Student: How can a binder grip a site where charged side chains, several of them arginines, lie among small nonpolar patches? The target is an HTH iclR-type domain-containing protein from Pseudomonadota, and the binder is an 85-residue minibinder.

Target: MVDMVDSADPDSGDLQERSRQLGVPPEVLLIVETLQADAEEKEGGALSLARLSKRTQLRMSTLRRLLSALEEAGVVQVAMNEDGTGSVSLLVPPPQ

Starting design: SEEQRRRDEEYVRRFKEEADRIVAEGLRQGKSLREIERLVDKVFAAKLVEIILAGSIAHFRLLLKSMDEFDERFEAIKAAYAAAQ

Computed backbone of the complex, before any changes:
Amino acid sequence: MVDMVDSADPDSGDLQERSRQLGVPPEVLLIVETLQADAEEKEGGALSLARLSKRTQLRMSTLRRLLSALEEAGVVQVAMNEDGTGSVSLLVPPPQ
Amino acid sequence: SEEQRRRDEEYVRRFKEEADRIVAEGLRQGKSLREIERLVDKVFAAKLVEIILAGSIAHFRLLLKSMDEFDERFEAIKAAYAAAQ
Repeated sequence: MVDMVDSADPDSGDLQERSRQLGVPPEVLLIVETLQADAEEKEGGALSLARLSKRTQLRMSTLRRLLSALEEAGVVQVAMNEDGTGSVSLLVPPPQ
Repeated sequence: SEEQRRRDEEYVRRFKEEADRIVAEGLRQGKSLREIERLVDKVFAAKLVEIILAGSIAHFRLLLKSMDEFDERFEAIKAAYAAAQ
């Protein structure tokens, strides 16, 4: 079944399309979109790593490494304990 | 294409060699497994930044696979280390 608009962002197929268009890996888009949705629901704040891993379906090791890269790029702020627990919040400014 | 596959394999090979070197040197120096994992995480993160900025989806996929393979090898090392206690 094909929906009317791919740009309406209804499923994972739309994520793959946006990934190609932006030149950004779908895992990165998923992380950023998950954090955006959480921040909007709570009017800010940080999302725990455990919840982010569960919502994105990314292994914790993969998530840690991606978040480290995104933090270095200035996209997120990560607060991580030595035991691997922690939280993440967005730092990305609104697009022009 | 075969040339693209060859370049991709070379990229992954160099990354795997660097990660394996960090593990071997860390074990030789008596570093904890947790510290060794953190050092490898830094290497993975640096490569991820480079790949993301370059927009290379293909290399991103290869790096993810390489990271999964490293995790499997390192879990085996952790298990062997625990069994020796």

Tutor: It has to cover nonpolar surface without burying unpaired charges. Every structure and outcome here comes from computation, with nothing measured in a lab. Each mutant is built on, and compared with, the best so far, which is the working design.

Student: Does aspartate 71 to leucine, in the binder's third helix, make it stick better?

Tutor: No, predicted binding is worse. Neither this mutant nor the start has a reliable placement on the target, so contacts cannot explain why.

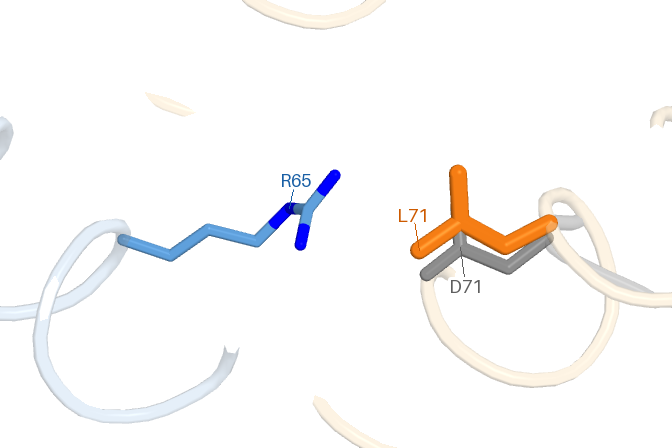
Aspartate 71 to leucine near target Arg65, with the old side chain gray, the new one orange and the target blue. Throughout, dashed lines are the polar contacts of just the one model drawn; the text goes by what most predictions agree on, which may be fewer bonds.

Student: Is arginine 34 to lysine, in helix 2, with aspartate 71 to tryptophan a downgrade?

Tutor: Yes, a predicted downgrade. The docking is still uncertain, and neither mutation can be blamed alone. The start remains the working design.

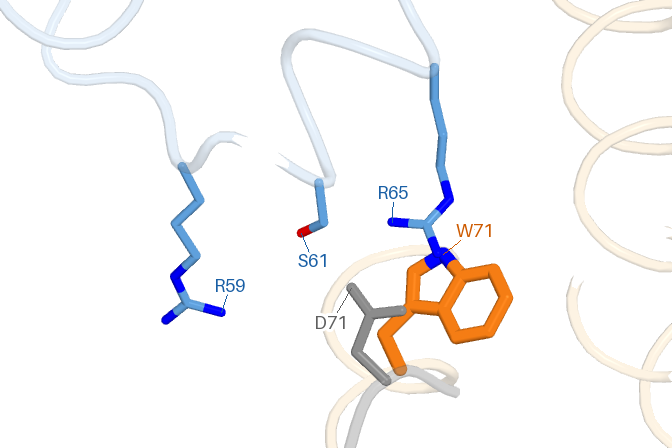
Aspartate 71 to tryptophan, with target Arg59, Ser61 and Arg65.

Student: Would you keep or drop valine 49 to leucine, in helix 2?

Tutor: Keep it; predicted binding improves greatly. The binder now takes up a definite position, with its Leu49 against target Ala69, Glu72 and Ala73. Leucine is a carbon longer than valine, and probably reaches the shallow surface those alanines offer. This becomes the working design.

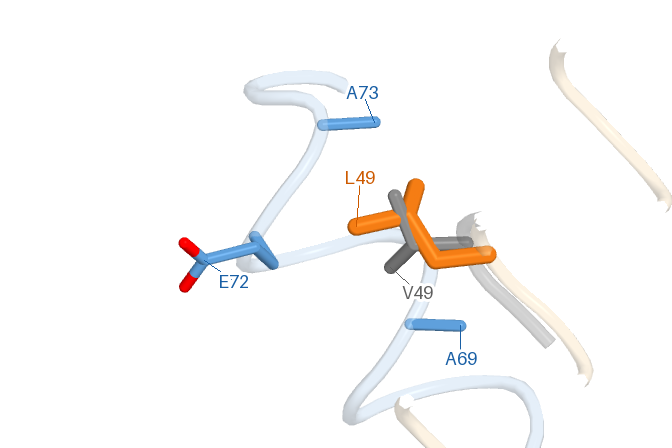
Valine 49 to leucine, with target Ala69, Glu72 and Ala73.

Student: Is aspartate 71 to tyrosine worth it?

Tutor: Probably not; binding is predicted to fall sharply. In the working design, Asp71 hydrogen-bonds to target Ser61 and forms a salt bridge with target Arg65. The mutant has no dependable pose, plausibly because a bulky neutral ring cannot replace a compact carboxylate.

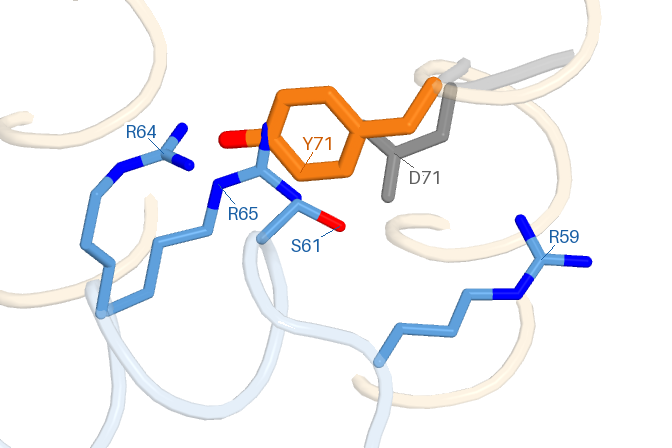
Aspartate 71 to tyrosine, with target Arg59, Ser61, Arg64 and Arg65.

Student: Does arginine 61 to phenylalanine, in helix 3, damage the interface?

Tutor: Yes, binding is expected to suffer badly. Binder Arg61 pairs with target Glu27, whereas phenylalanine rests against target Pro26. That nonpolar contact seems a poor exchange for a salt bridge.

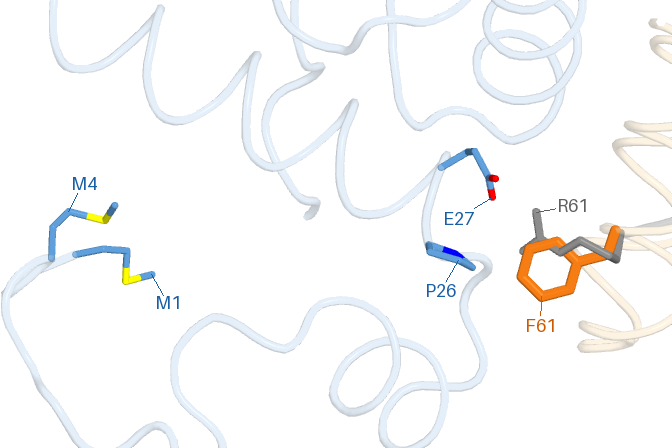
Arginine 61 to phenylalanine, with target Pro26 and Glu27.

Student: Does arginine 61 to lysine with aspartate 68 to glutamate, both in helix 3, enhance binding?

Tutor: No, it reduces modelled binding. Lysine keeps the bridge to target Glu27 and touches Pro26. But binder residue 68 goes from a salt bridge with target Arg59 to simple packing, and binder Ile57 loses target Pro25. Preserving charge apparently isn't enough, though either mutation could be responsible.

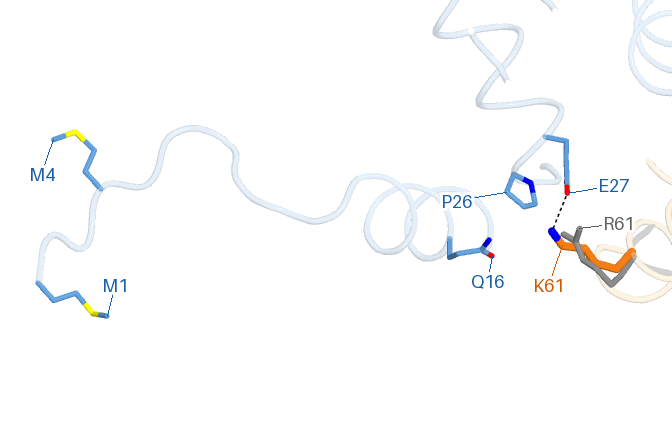
Arginine 61 to lysine, with target Pro26 and Glu27.

Student: Is tyrosine 11 to serine with glutamate 72 to aspartate a step down?

Tutor: No, a predicted step up. Binder position 11, in helix 1, has no lasting target contact either way. In helix 3, the binder's Asp72 forms a salt bridge with target Arg59, where glutamate had no consistent partner. Binder Glu37 also gains packing against target Arg64, and binder Ile52 against target Pro25. The new bridge may contribute, but neither mutation is tested alone. Both join the working design.

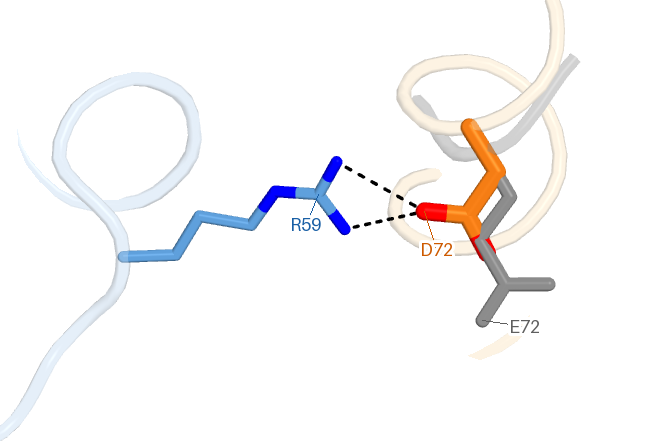
Glutamate 72 to aspartate, with target Arg59.

Student: Would you keep alanine 45 to leucine, in helix 2, with leucine 64 to alanine, in helix 3?

Tutor: Drop it; predicted binding suffers greatly. Binder Ala45 lies against target Arg65 and binder Leu64 against target Glu27, but the mutant cannot be placed reliably. Crowding at one position, a gap at the other, or both could be the cause.

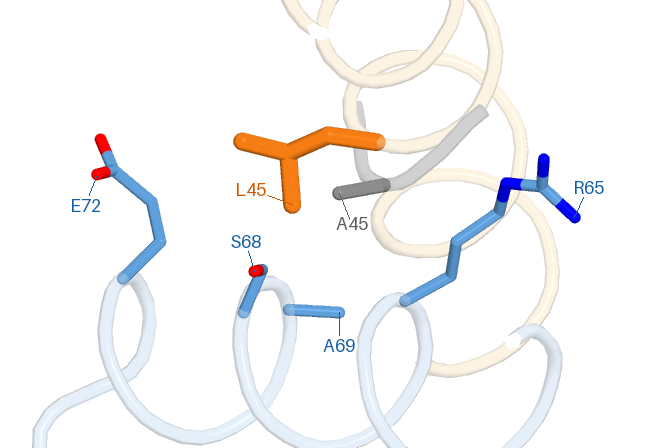
Alanine 45 to leucine, with target Arg65, Ser68, Ala69 and Glu72.

Student: Is phenylalanine 60 to asparagine, in helix 3, worth making?

Tutor: Probably not; a fall in binding is predicted. The ring spans target Pro25, Glu27 and Leu66, while the smaller, polar asparagine reaches only Pro25. Binder Ile52 and Ile57 also lose that proline, and binder Glu37 stops packing against target Arg64. The ring seems to support a whole nonpolar cluster.

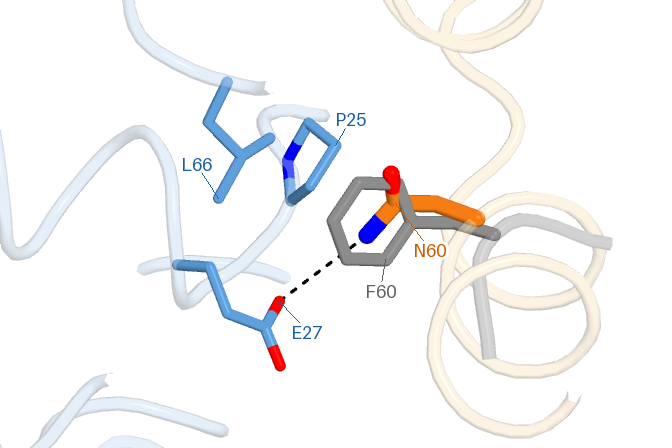
Phenylalanine 60 to asparagine, with target Pro25, Glu27 and Leu66.

Student: Does arginine 34 to glutamate harm the interface?

Tutor: No, binding is expected to hold. The arginine only grazes target Glu82, and glutamate finds no regular partner, which may be why reversing the charge matters so little. The working design keeps Arg34.

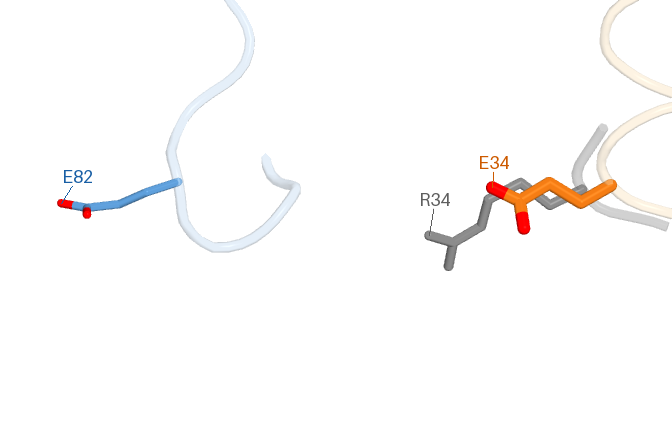
Arginine 34 to glutamate, with target Glu82.

Student: Does arginine 34 to tyrosine enhance binding?

Tutor: No, computed binding is essentially unaltered. The faint contact with target Glu82 goes, as does binder Ile52's contact with target Pro25. Position 34 looks peripheral, and the tyrosine is not carried forward.

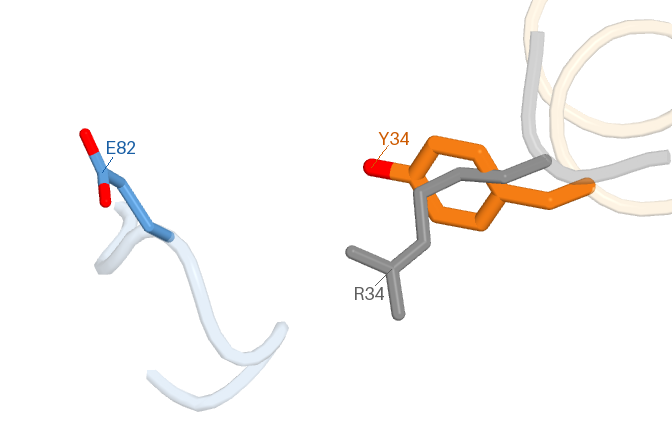
Arginine 34 to tyrosine, with target Glu82.

Student: Does lysine 65 to glutamate, in helix 3, make the binder stick better?

Tutor: No, predicted binding stays roughly where it was. Neither side chain engages the target consistently. Binder Ile52 again slips off target Pro25 without evident cost, and the working design is unchanged.

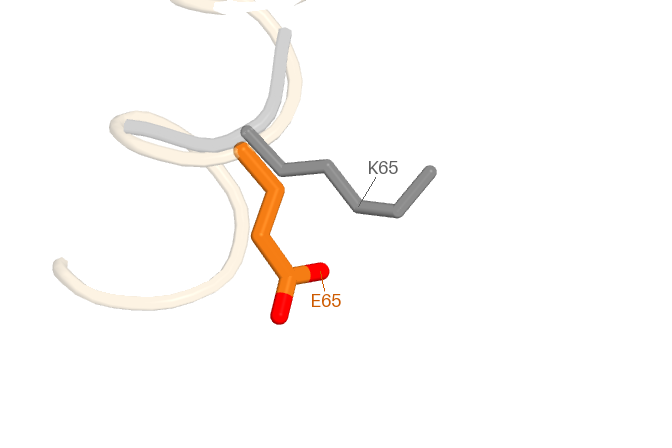
Lysine 65 to glutamate, with no target residue close enough to draw.

Student: Should methionine 67 to glutamate, in helix 3, count as a downgrade?

Tutor: Yes, the prediction is a downgrade. Methionine lies against target Thr62 and Arg65. Glutamate trades that packing for a salt bridge with the same arginine, and binder Glu37 loses its packing against target Arg64. Target Arg65 already has acidic partners, so another may be worth less than nonpolar cover.

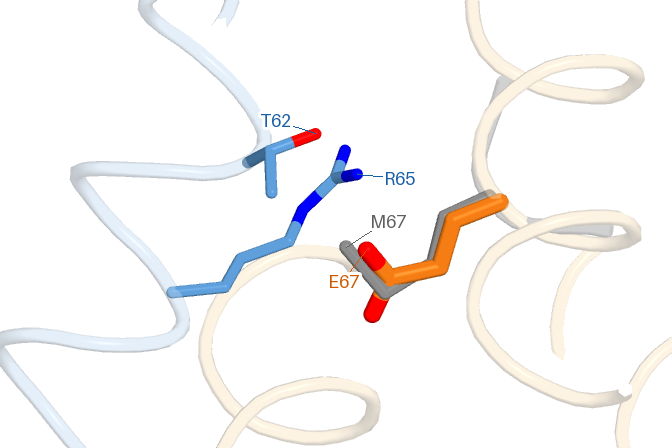
Methionine 67 to glutamate, with target Thr62 and Arg65.

Student: Keep or drop leucine 48 to alanine with leucine 49 to isoleucine, both in helix 2?

Tutor: Drop it; modelled binding is far worse. Binder Leu48 covers target Arg65 and Leu66, and binder Leu49 meets target Ala69 and Glu72. The mutant has no convincing docked position. Alanine shortens one side chain and isoleucine branches the other nearer the backbone, so either could spoil the fit.

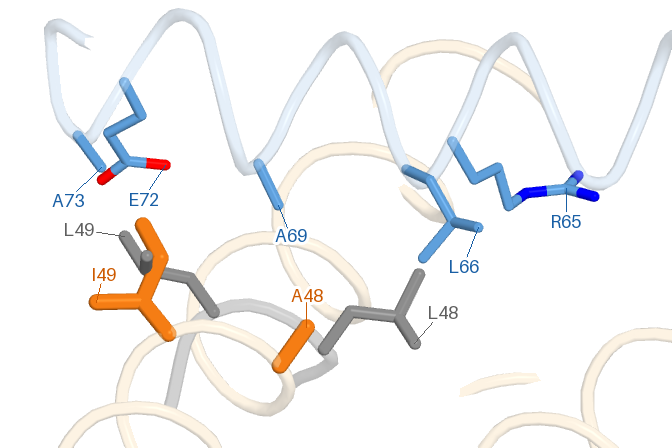
Leucine 48 to alanine and leucine 49 to isoleucine, with target Arg65, Leu66, Ala69, Glu72 and Ala73.

Student: Is aspartate 71 to glutamate worthwhile?

Tutor: Probably not; binding is predicted to weaken. Glutamate still bridges to target Arg65 and touches Arg59, but the hydrogen bond to target Ser61 becomes mere contact. Binder Glu37 and Ala45 lose their packing against target Arg64 and Arg65 respectively, although binder Leu49 regains target Ala73. The extra carbon probably misplaces the carboxylate.

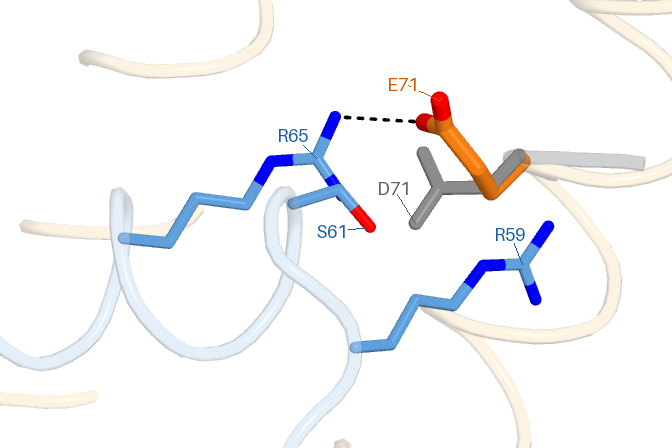
Aspartate 71 to glutamate, with target Arg59, Ser61 and Arg65.

Student: Does aspartate 71 to asparagine with aspartate 72 to tyrosine damage the interface?

Tutor: Yes, expected binding suffers severely. The charges that pair with target Arg65 and Arg59 both disappear, and no trustworthy pose remains. Lost charge is a plausible cause, though tyrosine's bulk may matter too, and the two mutations cannot be separated.

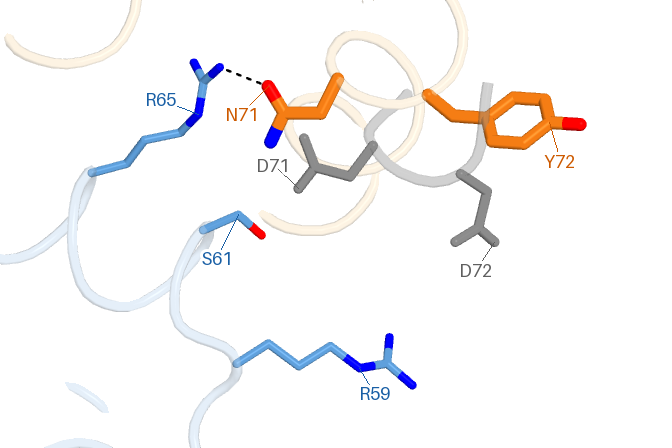
Aspartate 71 to asparagine and aspartate 72 to tyrosine, with target Arg59, Ser61 and Arg65.

Student: Which design ranks best overall?

Tutor: The one carrying valine 49 to leucine, tyrosine 11 to serine and glutamate 72 to aspartate. Its predicted binding is far better than the start's, and its interface is modelled with confidence.

Final design: SEEQRRRDEESVRRFKEEADRIVAEGLRQGKSLREIERLVDKVFAAKLLEIILAGSIAHFRLLLKSMDEFDDRFEAIKAAYAAAQ

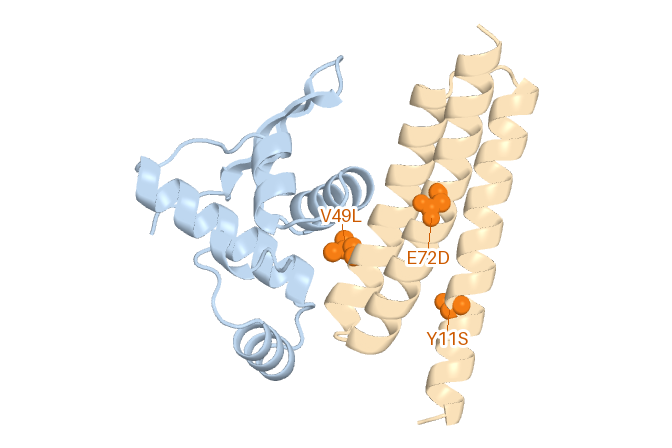
The final complex, with the target pale blue, the binder pale orange and side chains that differ from the start as orange spheres.

Student: What does this target want from a binder?

Tutor: The predictions favor nonpolar packing from helices 2 and 3, bordered by well-placed charges. Binder Leu49 against target Ala69 and Glu72 is the clearest single gain. The binder's Phe60, Ile52 and Ile57 gather around target Pro25, while its Phe44, Ala45, Leu48 and Met67 line target Arg65.

They also favor acids facing the target's arginines: binder Glu37 and Asp41 for Arg64, binder Asp68 and Asp72 for Arg59, and binder Asp41 and Asp71 for Arg65. Aspartate, which also hydrogen-bonds to target Ser61, outranks every alternative tried at binder position 71. Target Glu27 is served by binder Arg61, with Leu64 alongside.

Binder positions 34 and 65 appear tolerant. The predictions argue against lengthening or neutralizing the binder's Asp71, removing the positive charge at 61, making 60 or 67 polar, or reshaping the packing pairs at 45 and 64 or at 48 and 49.